Biochemist: The target is a DUF4952 domain-containing protein from Pseudomonas: MSRRISKLLLAVACMFAGCAMAEPRCADFLAKLSDKPQFVEFLQCSQDLDAQGKPFVARYRVKGTDALAAERYLNHRFGLPMLRYICCGWDSTFYSYRDKKTRHWYLLGMGSEETPINTRKAWPQIEYFYLQVSLATEDP

The starting nanobody, numbered sequentially along its chain, is: QLQLVESGGGLVQAGGSLRLSCTASGSSPVMGWFRQGPGKEREFVAYIGESGVFSYYADSVKGRFTISRDNAKNTLYLQMNSLKSEDTAVYYCAASRDSDPDFDVWGKGTRVTVSS

Co-folded model of the target and the binder:
């Protein structure tokens, strides 16, 4: 009795819900994972065949005038720690985020263009910051 | 104790290409390449941040050299294209033990000779 009902329910769910798990695709991952702010400009997503895991890598740009807001967005939504000035620009730590819906691990990062500007209050004078979100397609 | 081992150095003709590798015995948040030419002081070549989002280059190598890292293999790379005789040097991999910008761990270097 219960086995027949379970088989029927499983088959129906697969037909309508698209139960076959689609392979992950290169996409605007920030837009898929959140209400991405309009000032975070999606540039492209491409696969890096030379890196371990051959990840899909989504790349973004933010003007320096919006960079503090972008940092707060990534910190609030994903927990990305604040950027630090290192050598020749601003960089985030190596940071992974797990999406609970898909169970995928994403690597998130934010960094500036090369700049001598080493104070947060002067970030609006930096022309661009960049964001990157990557999703591995293979186990490492 | 973090250790760095460079490889990939050699003799190459001007205009040629060479790829350097640096294998680290553990992870490092800050990695870069430096070089010292004959009779010269050590100079910065390239730096890549822990996130991999940005890299920085000395003006003399911009557009010709590309730094990259593979955190799963603890390996740093330097792809050198359009090589010039001025690029002749011992190339050093450098890293920091923590997030500070000081490079306090150094490899023994790999020699690159560019002949005309």

Structural biologist: Every structure and outcome here is computed by a prediction model, with nothing measured in a lab.

Biochemist: Is Glu50→Trp in the binder a favourable change?

Structural biologist: Glu50 packs against target Thr93 and Phe94, and its backbone hydrogen-bonds to target Asp91. The mutation is predicted to be unfavourable, so the starting design remains the parent sequence. The mutant has no reliable placement, perhaps because an indole is too bulky here.

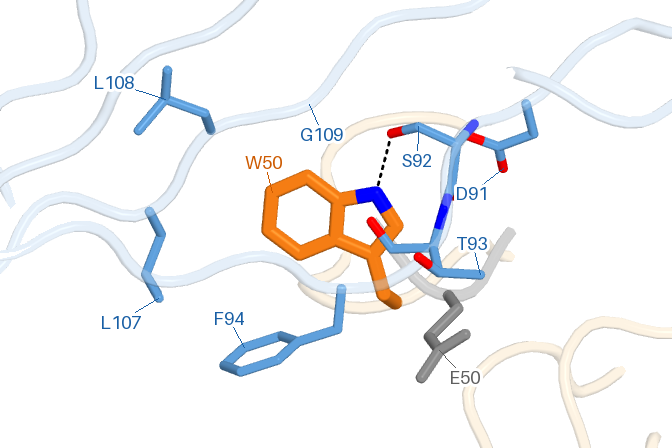
Glu50→Trp, with the old side chain gray, the new one orange, and target residues including Asp91, Thr93 and Phe94 blue. Only one of the repeated predictions is pictured each time, with dashes for its possible hydrogen bonds; the text follows the consensus of the predictions, so the two can differ.

Biochemist: Is Tyr47→Ile/Pro101→Leu an upgrade or a downgrade?

Structural biologist: Tyr47 only grazes target Ile86, and Pro101 grazes target Cys87. The pair is a predicted upgrade and enters the parent sequence. Leu101 packs against that cysteine, while Ile47 just brushes it. Binder Arg19 meets target Asp50, and the backbones of binder Ser51 and Phe54 gain hydrogen bonds to target Ser92 and Asp91, respectively. Leucine's longer nonpolar reach may help, but neither mutation can be credited separately.

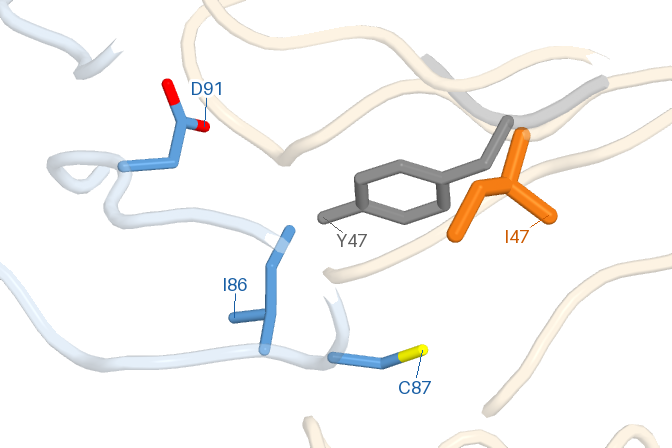
Tyr47→Ile beside target Ile86, Cys87 and Asp91.

Biochemist: Is the Ser99→Tyr mutant expected to bind better or worse than that parent?

Structural biologist: Ser99 rests against target Ile86. Predicted binding improves, and the mutation is kept. Tyr99 retains that contact and reaches target Arg84, probably because its broad ring can cover both the isoleucine and part of the arginine.

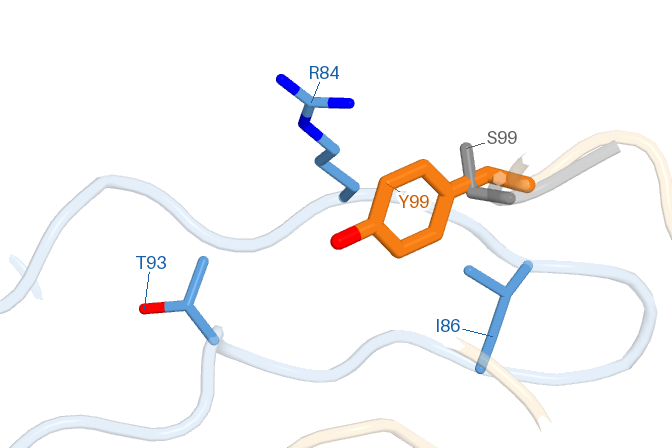
Ser99→Tyr with target Arg84, Ile86 and Thr93.

Biochemist: Should Gly52→Gln/Val53→Ile/Phe54→Gly be considered a downgrade?

Structural biologist: Gly52 skims target Asp91, and Val53 covers target Gly109, Met110, Gly111 and Tyr130. Binder Phe54 lies across target Ile86, Cys88, Gly89, Asp91 and Glu113, its backbone bonded to the aspartate. Yes, a large downgrade is predicted, so the parent stands. Ile53 extends to target Leu131 and Gln132, but Gln52 only brushes target Phe94, and Gly54 hardly reaches target Asp91. Losing the aromatic ring probably outweighs any added packing.

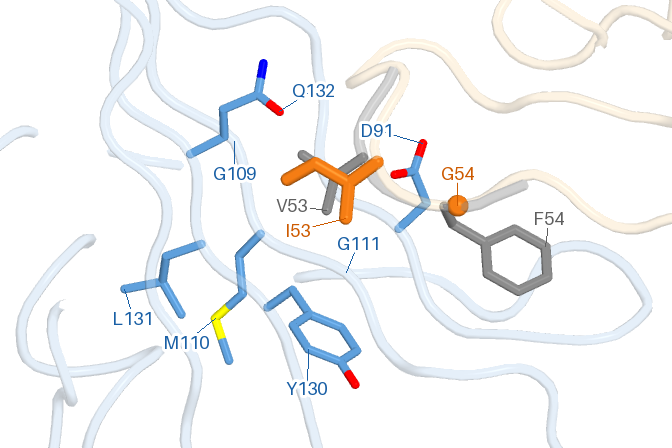
Val53→Ile/Phe54→Gly near target Asp91, Gly109, Met110 and Tyr130.

Biochemist: Does Gly49→Ile/Glu50→Arg/Ser51→Arg reduce the computed affinity?

Structural biologist: Gly49 lightly touches target Ile86 and Asp91. Glu50 engages target Asp91, Thr93 and Phe94, while Ser51 hydrogen-bonds to target Asp91 and Ser92. Yes, predicted affinity falls sharply, and the mutant is set aside. No dependable pose emerges. These larger side chains may crowd a segment that needs a close backbone approach.

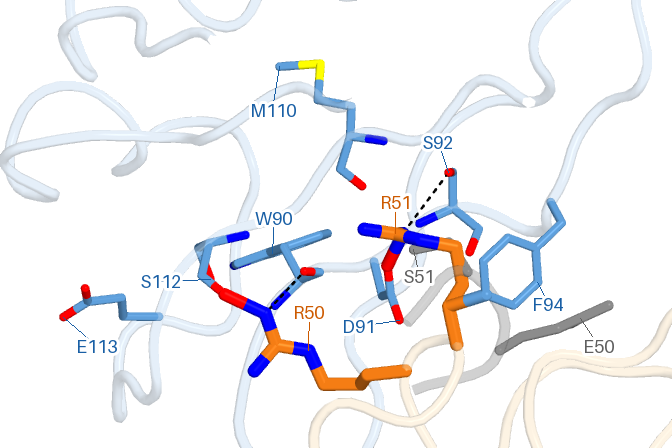
Glu50→Arg/Ser51→Arg near target Asp91, Ser92 and Phe94.

Biochemist: Does Ile47→Met/Glu50→His/Ser51→Ile damage the interface?

Structural biologist: Ile47 skims target Ile86 and Cys87, while Glu50 and Ser51 grip the target from Asp91 to Phe94. Yes, binding is expected to suffer badly, so the parent stays. The mutant cannot be placed with confidence. Losing serine's hydroxyl beside the aspartate is one plausible cause, though the other mutations may contribute.

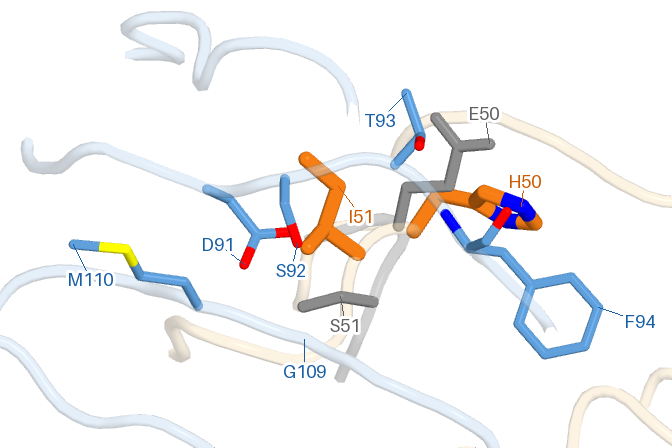
Glu50→His/Ser51→Ile laid onto the earlier design's pose, near target Asp91, Ser92 and Phe94.

Biochemist: Is Tyr56→Gly favourable for binding?

Structural biologist: Tyr56 packs against target Cys88 and Glu114. Yes, the prediction is favourable, and Gly56 joins the parent sequence. Glycine itself scarcely touches target Glu114, but binder Phe54 now packs there and the backbone of binder Tyr57 hydrogen-bonds to it. Binder Val30 also meets target Ile86. In this background, removing the ring may let the neighbours settle closer.

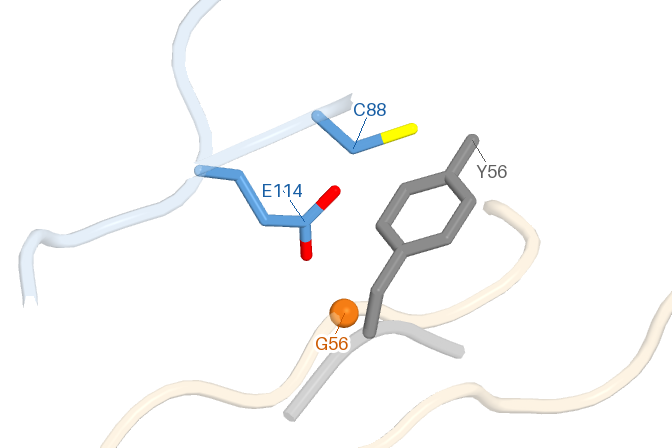
Tyr56→Gly beside target Cys88 and Glu114.

Biochemist: Is Val30→Leu/Ser51→Thr an upgrade or a downgrade?

Structural biologist: Val30 contacts target Ile86, and Ser51 hydrogen-bonds to target Asp91 and Ser92. This is a steep predicted downgrade and is not kept. There is no trustworthy pose to inspect. Threonine retains a hydroxyl, but its extra methyl might disturb the bonding geometry; the leucine could also be responsible.

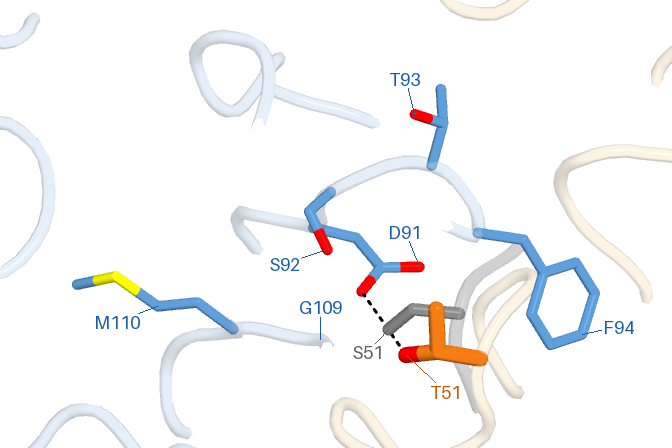
Ser51→Thr near target Asp91, Ser92 and Thr93.

Biochemist: Is the reversion Ile47→Tyr predicted to bind better or worse than the parent sequence?

Structural biologist: Ile47 now makes no consistent target contact. Modelled binding is far worse, so isoleucine stays. Tyr47 only grazes target Glu114. Binder Arg19 loses its salt bridge to target Asp50, bonding to target Gln52 instead, and binder Ser51 loses its backbone bond to target Ser92. With these neighbours, accommodating the ring seems to shift the binder.

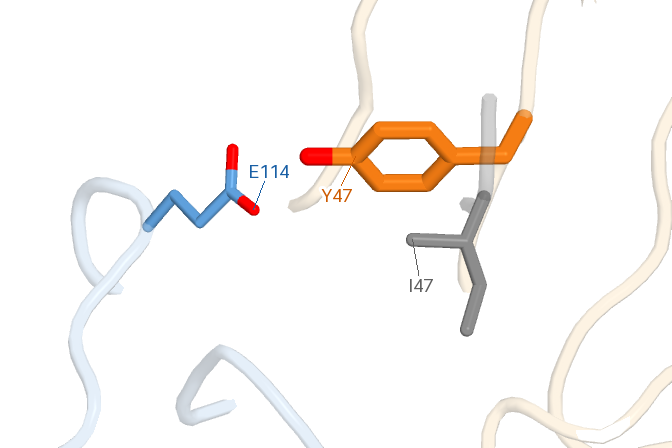
Ile47→Tyr with target Glu114.

Biochemist: Does Phe54→Ile count as a downgrade?

Structural biologist: Phe54 spans target Ile86, Cys88, Gly89, Asp91, Glu113 and Glu114. Yes, the computed downgrade is severe, and the parent is unchanged. No convincing complex results. Being hydrophobic is apparently insufficient: a side chain branched near the backbone may fit poorly where a flat ring lies over the target's strand.

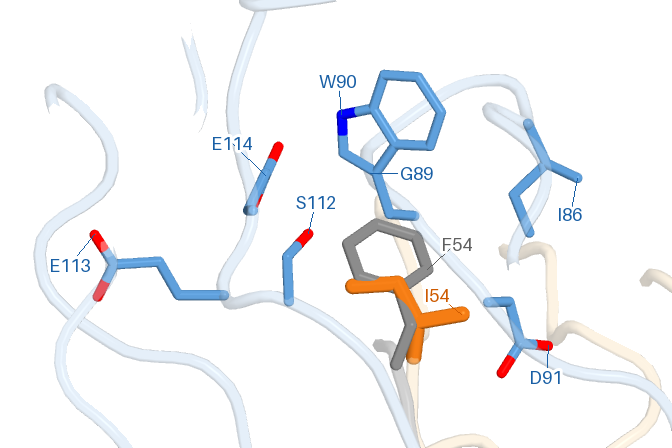
Phe54→Ile among target Ile86, Gly89, Asp91 and Glu113.

Biochemist: Does Glu50→Thr/Phe54→Trp/Tyr99→Phe lower the predicted affinity?

Structural biologist: Glu50 sits against target Thr93 and Phe94, Phe54 covers the patch around target Gly89, and Tyr99 contacts target Arg84 and Ile86. Yes, expected affinity drops greatly, and none of these is retained. The binder's placement is uncertain, so contacts cannot single out a cause, although tryptophan may be too large for its site.

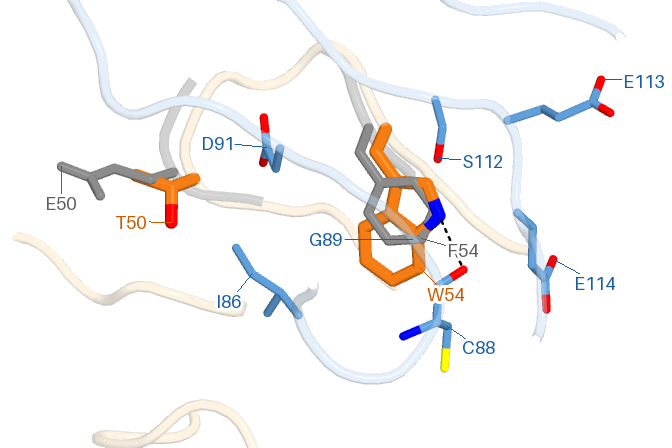
Glu50→Thr/Phe54→Trp near target Ile86, Gly89, Asp91 and Glu114.

Biochemist: Does Ser55→His harm the interface?

Structural biologist: Ser55 makes only glancing contact with target Glu114. Yes, binding is predicted to suffer, so serine stays. His55 touches that glutamate just as lightly, while binder Ala72 loses its packing against target Gln52. The local contacts do not explain the decline.

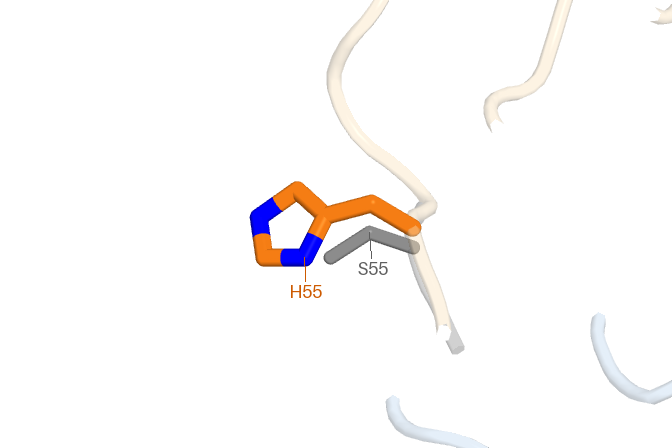
Ser55→His, with no target residue close enough to be drawn.

Biochemist: Is Glu50→Met/Phe54→Tyr a favourable change?

Structural biologist: Both original residues hydrogen-bond through their backbones to target Asp91, with Glu50 packing by target Phe94 and Phe54 over target Gly89. No, it is predicted to be strongly unfavourable, and the parent stands. The mutant has no well-defined pose. Losing the carboxylate or burying a new hydroxyl could be costly, but the pair does not separate them.

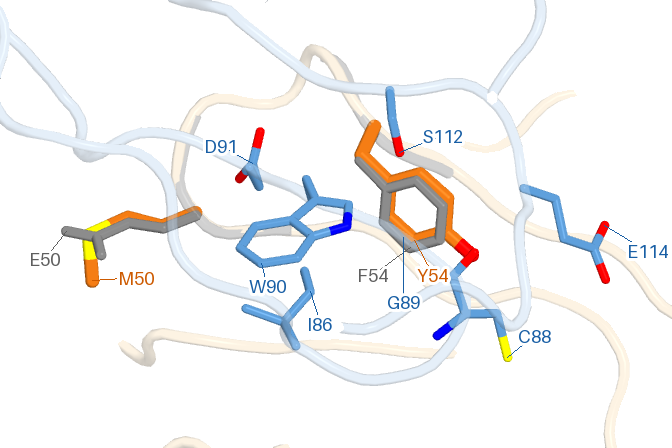
Glu50→Met/Phe54→Tyr near target Cys88, Gly89 and Asp91.

Biochemist: Is Phe54→Gly alone an upgrade or a downgrade?

Structural biologist: Phe54 bridges the target's Gly89 patch and its Glu113 and Glu114 loop. The prediction is a major downgrade, so phenylalanine remains. The binder adopts a different pose, with Gly54 just brushing target Gln38 and Phe39. That suggests the ring helps fix where the nanobody sits.

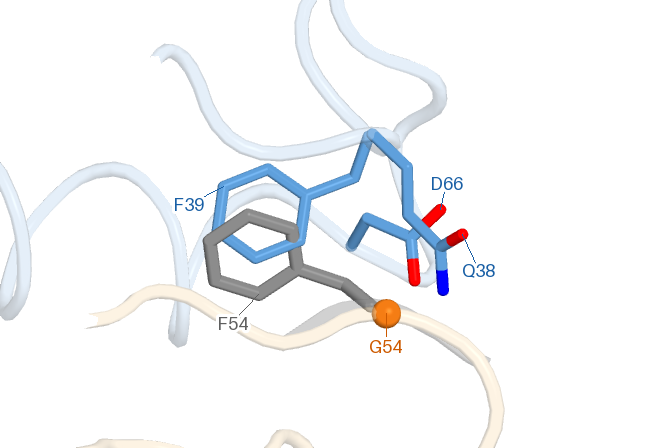
Phe54→Gly with the old binder laid onto the new pose, near target Gln38, Phe39 and Asp66.

Biochemist: Is Glu50→Trp/Gly56→Tyr expected to bind better or worse than the parent sequence?

Structural biologist: Glu50 engages target Asp91, Thr93 and Phe94, while Gly56 skims target Glu114. Predicted binding is much worse, and the pair is dropped. No reliable pose is found. Tryptophan is the likelier culprit, given its earlier result alone, though reversing the glycine mutation may also cost something.

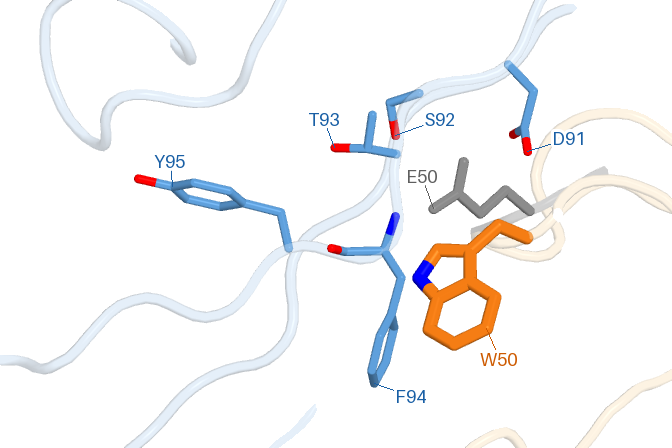
Glu50→Trp laid onto the earlier design's pose, near target Asp91, Thr93 and Phe94.

Biochemist: Should Phe54→Leu be considered a downgrade?

Structural biologist: Phe54 reaches from target Ile86 across to target Glu113 and Glu114. Yes, it is a predicted downgrade, and the parent stays. Leu54 keeps the backbone bond and packs against target Ile86, Cys88, Gly89, Trp90 and Asp91. It no longer packs against the glutamates, however, and binder Tyr57 loses its bond to target Glu114. Leucine seems to mimic the ring better than isoleucine does, while lacking its reach.

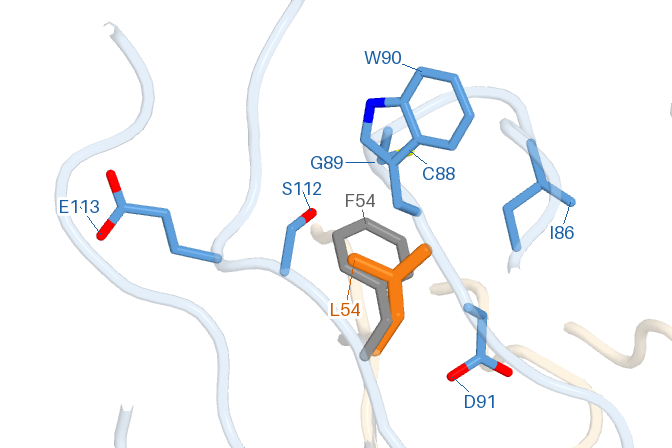
Phe54→Leu among target Ile86, Cys88, Gly89, Trp90 and Asp91.

Biochemist: Does Val30→Ile/Ile47→Tyr/Gly56→Tyr reduce the modelled affinity?

Structural biologist: Val30 rests on target Ile86, Ile47 has no steady partner, and Gly56 grazes target Glu114. No, predicted affinity rises, making this the parent sequence. Ile30 keeps valine's contact, and Tyr56 packs against target Cys88 and Glu114. Tyr47 hydrogen-bonds to the backbone of target Ile86, Cys87 and Cys88, also packing against Cys87. Binder Phe54 gives up target Ile86, and binder Tyr57 its backbone bond. Each tyrosine is disfavoured in an earlier single comparison, so the mutations probably cooperate, perhaps by positioning the Tyr47 hydroxyl.

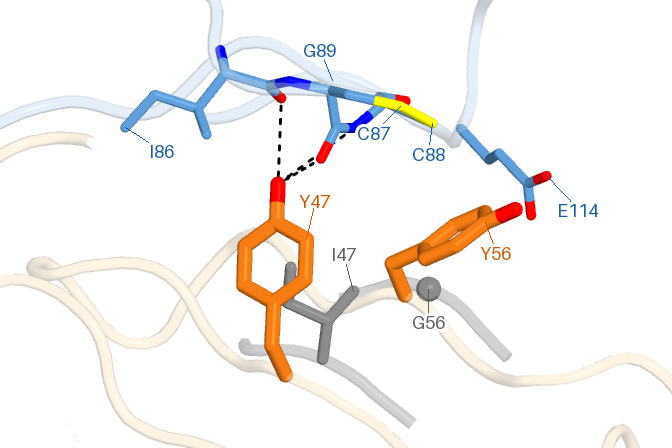
Ile47→Tyr/Gly56→Tyr with target Ile86, Cys87, Cys88 and Glu114.

Biochemist: Does Glu50→Trp damage the interface in this background?

Structural biologist: Glu50 still bonds through its backbone to target Asp91 and packs against target Thr93 and Phe94. Yes, modelled binding suffers greatly, so glutamate stays. Again there is no credible pose, suggesting that the changed neighbours make no room for an indole.

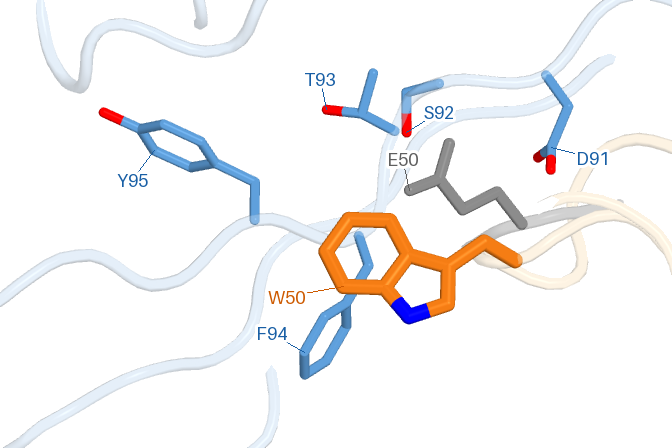
Glu50→Trp laid onto the earlier design's pose, beside target Asp91 through Tyr95.

Biochemist: Which sequence ranks best overall?

Structural biologist: The one carrying Val30→Ile/Ser99→Tyr/Pro101→Leu relative to the start. Its predicted binding is far better, with a confidently modelled interface: QLQLVESGGGLVQAGGSLRLSCTASGSSPIMGWFRQGPGKEREFVAYIGESGVFSYYADSVKGRFTISRDNAKNTLYLQMNSLKSEDTAVYYCAASRDYDLDFDVWGKGTRVTVSS

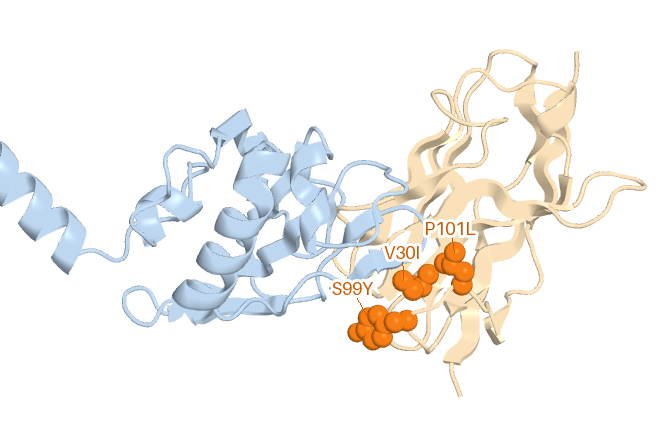
The whole final complex, with the target pale blue, the binder pale orange and side chains that differ from the start as orange spheres.

Biochemist: What does this target want from a binder?

Structural biologist: The predictions favour close hydrogen bonding around target Asp91, supplied by binder Glu50, Ser51 and Phe54, with the phenylalanine ring over target Gly89. Nearby, binder Val53 offers a compact nonpolar surface to target Gly109 through Gly111 and Tyr130.

Around target Ile86 and Cys87, they favour hydrophobic or aromatic side chains: binder Ile30, Tyr99 and Leu101. Binder Tyr47 and Tyr56 are favoured together, alongside Ile30. Binder Arg19 and Lys62 add salt bridges to target Asp50 and Glu114, respectively, while binder Asp70 and Lys73 hydrogen-bond to the backbone of the target's Asp50 to Gln52 loop.

In the binder, the predictions argue against tryptophan at 50, histidine at 55, and glycine or branched aliphatic residues at 54. Enlarging Ser51 also looks risky, though that evidence comes only from combined mutations, and Tyr47 is best avoided in the Val30 and Gly56 background.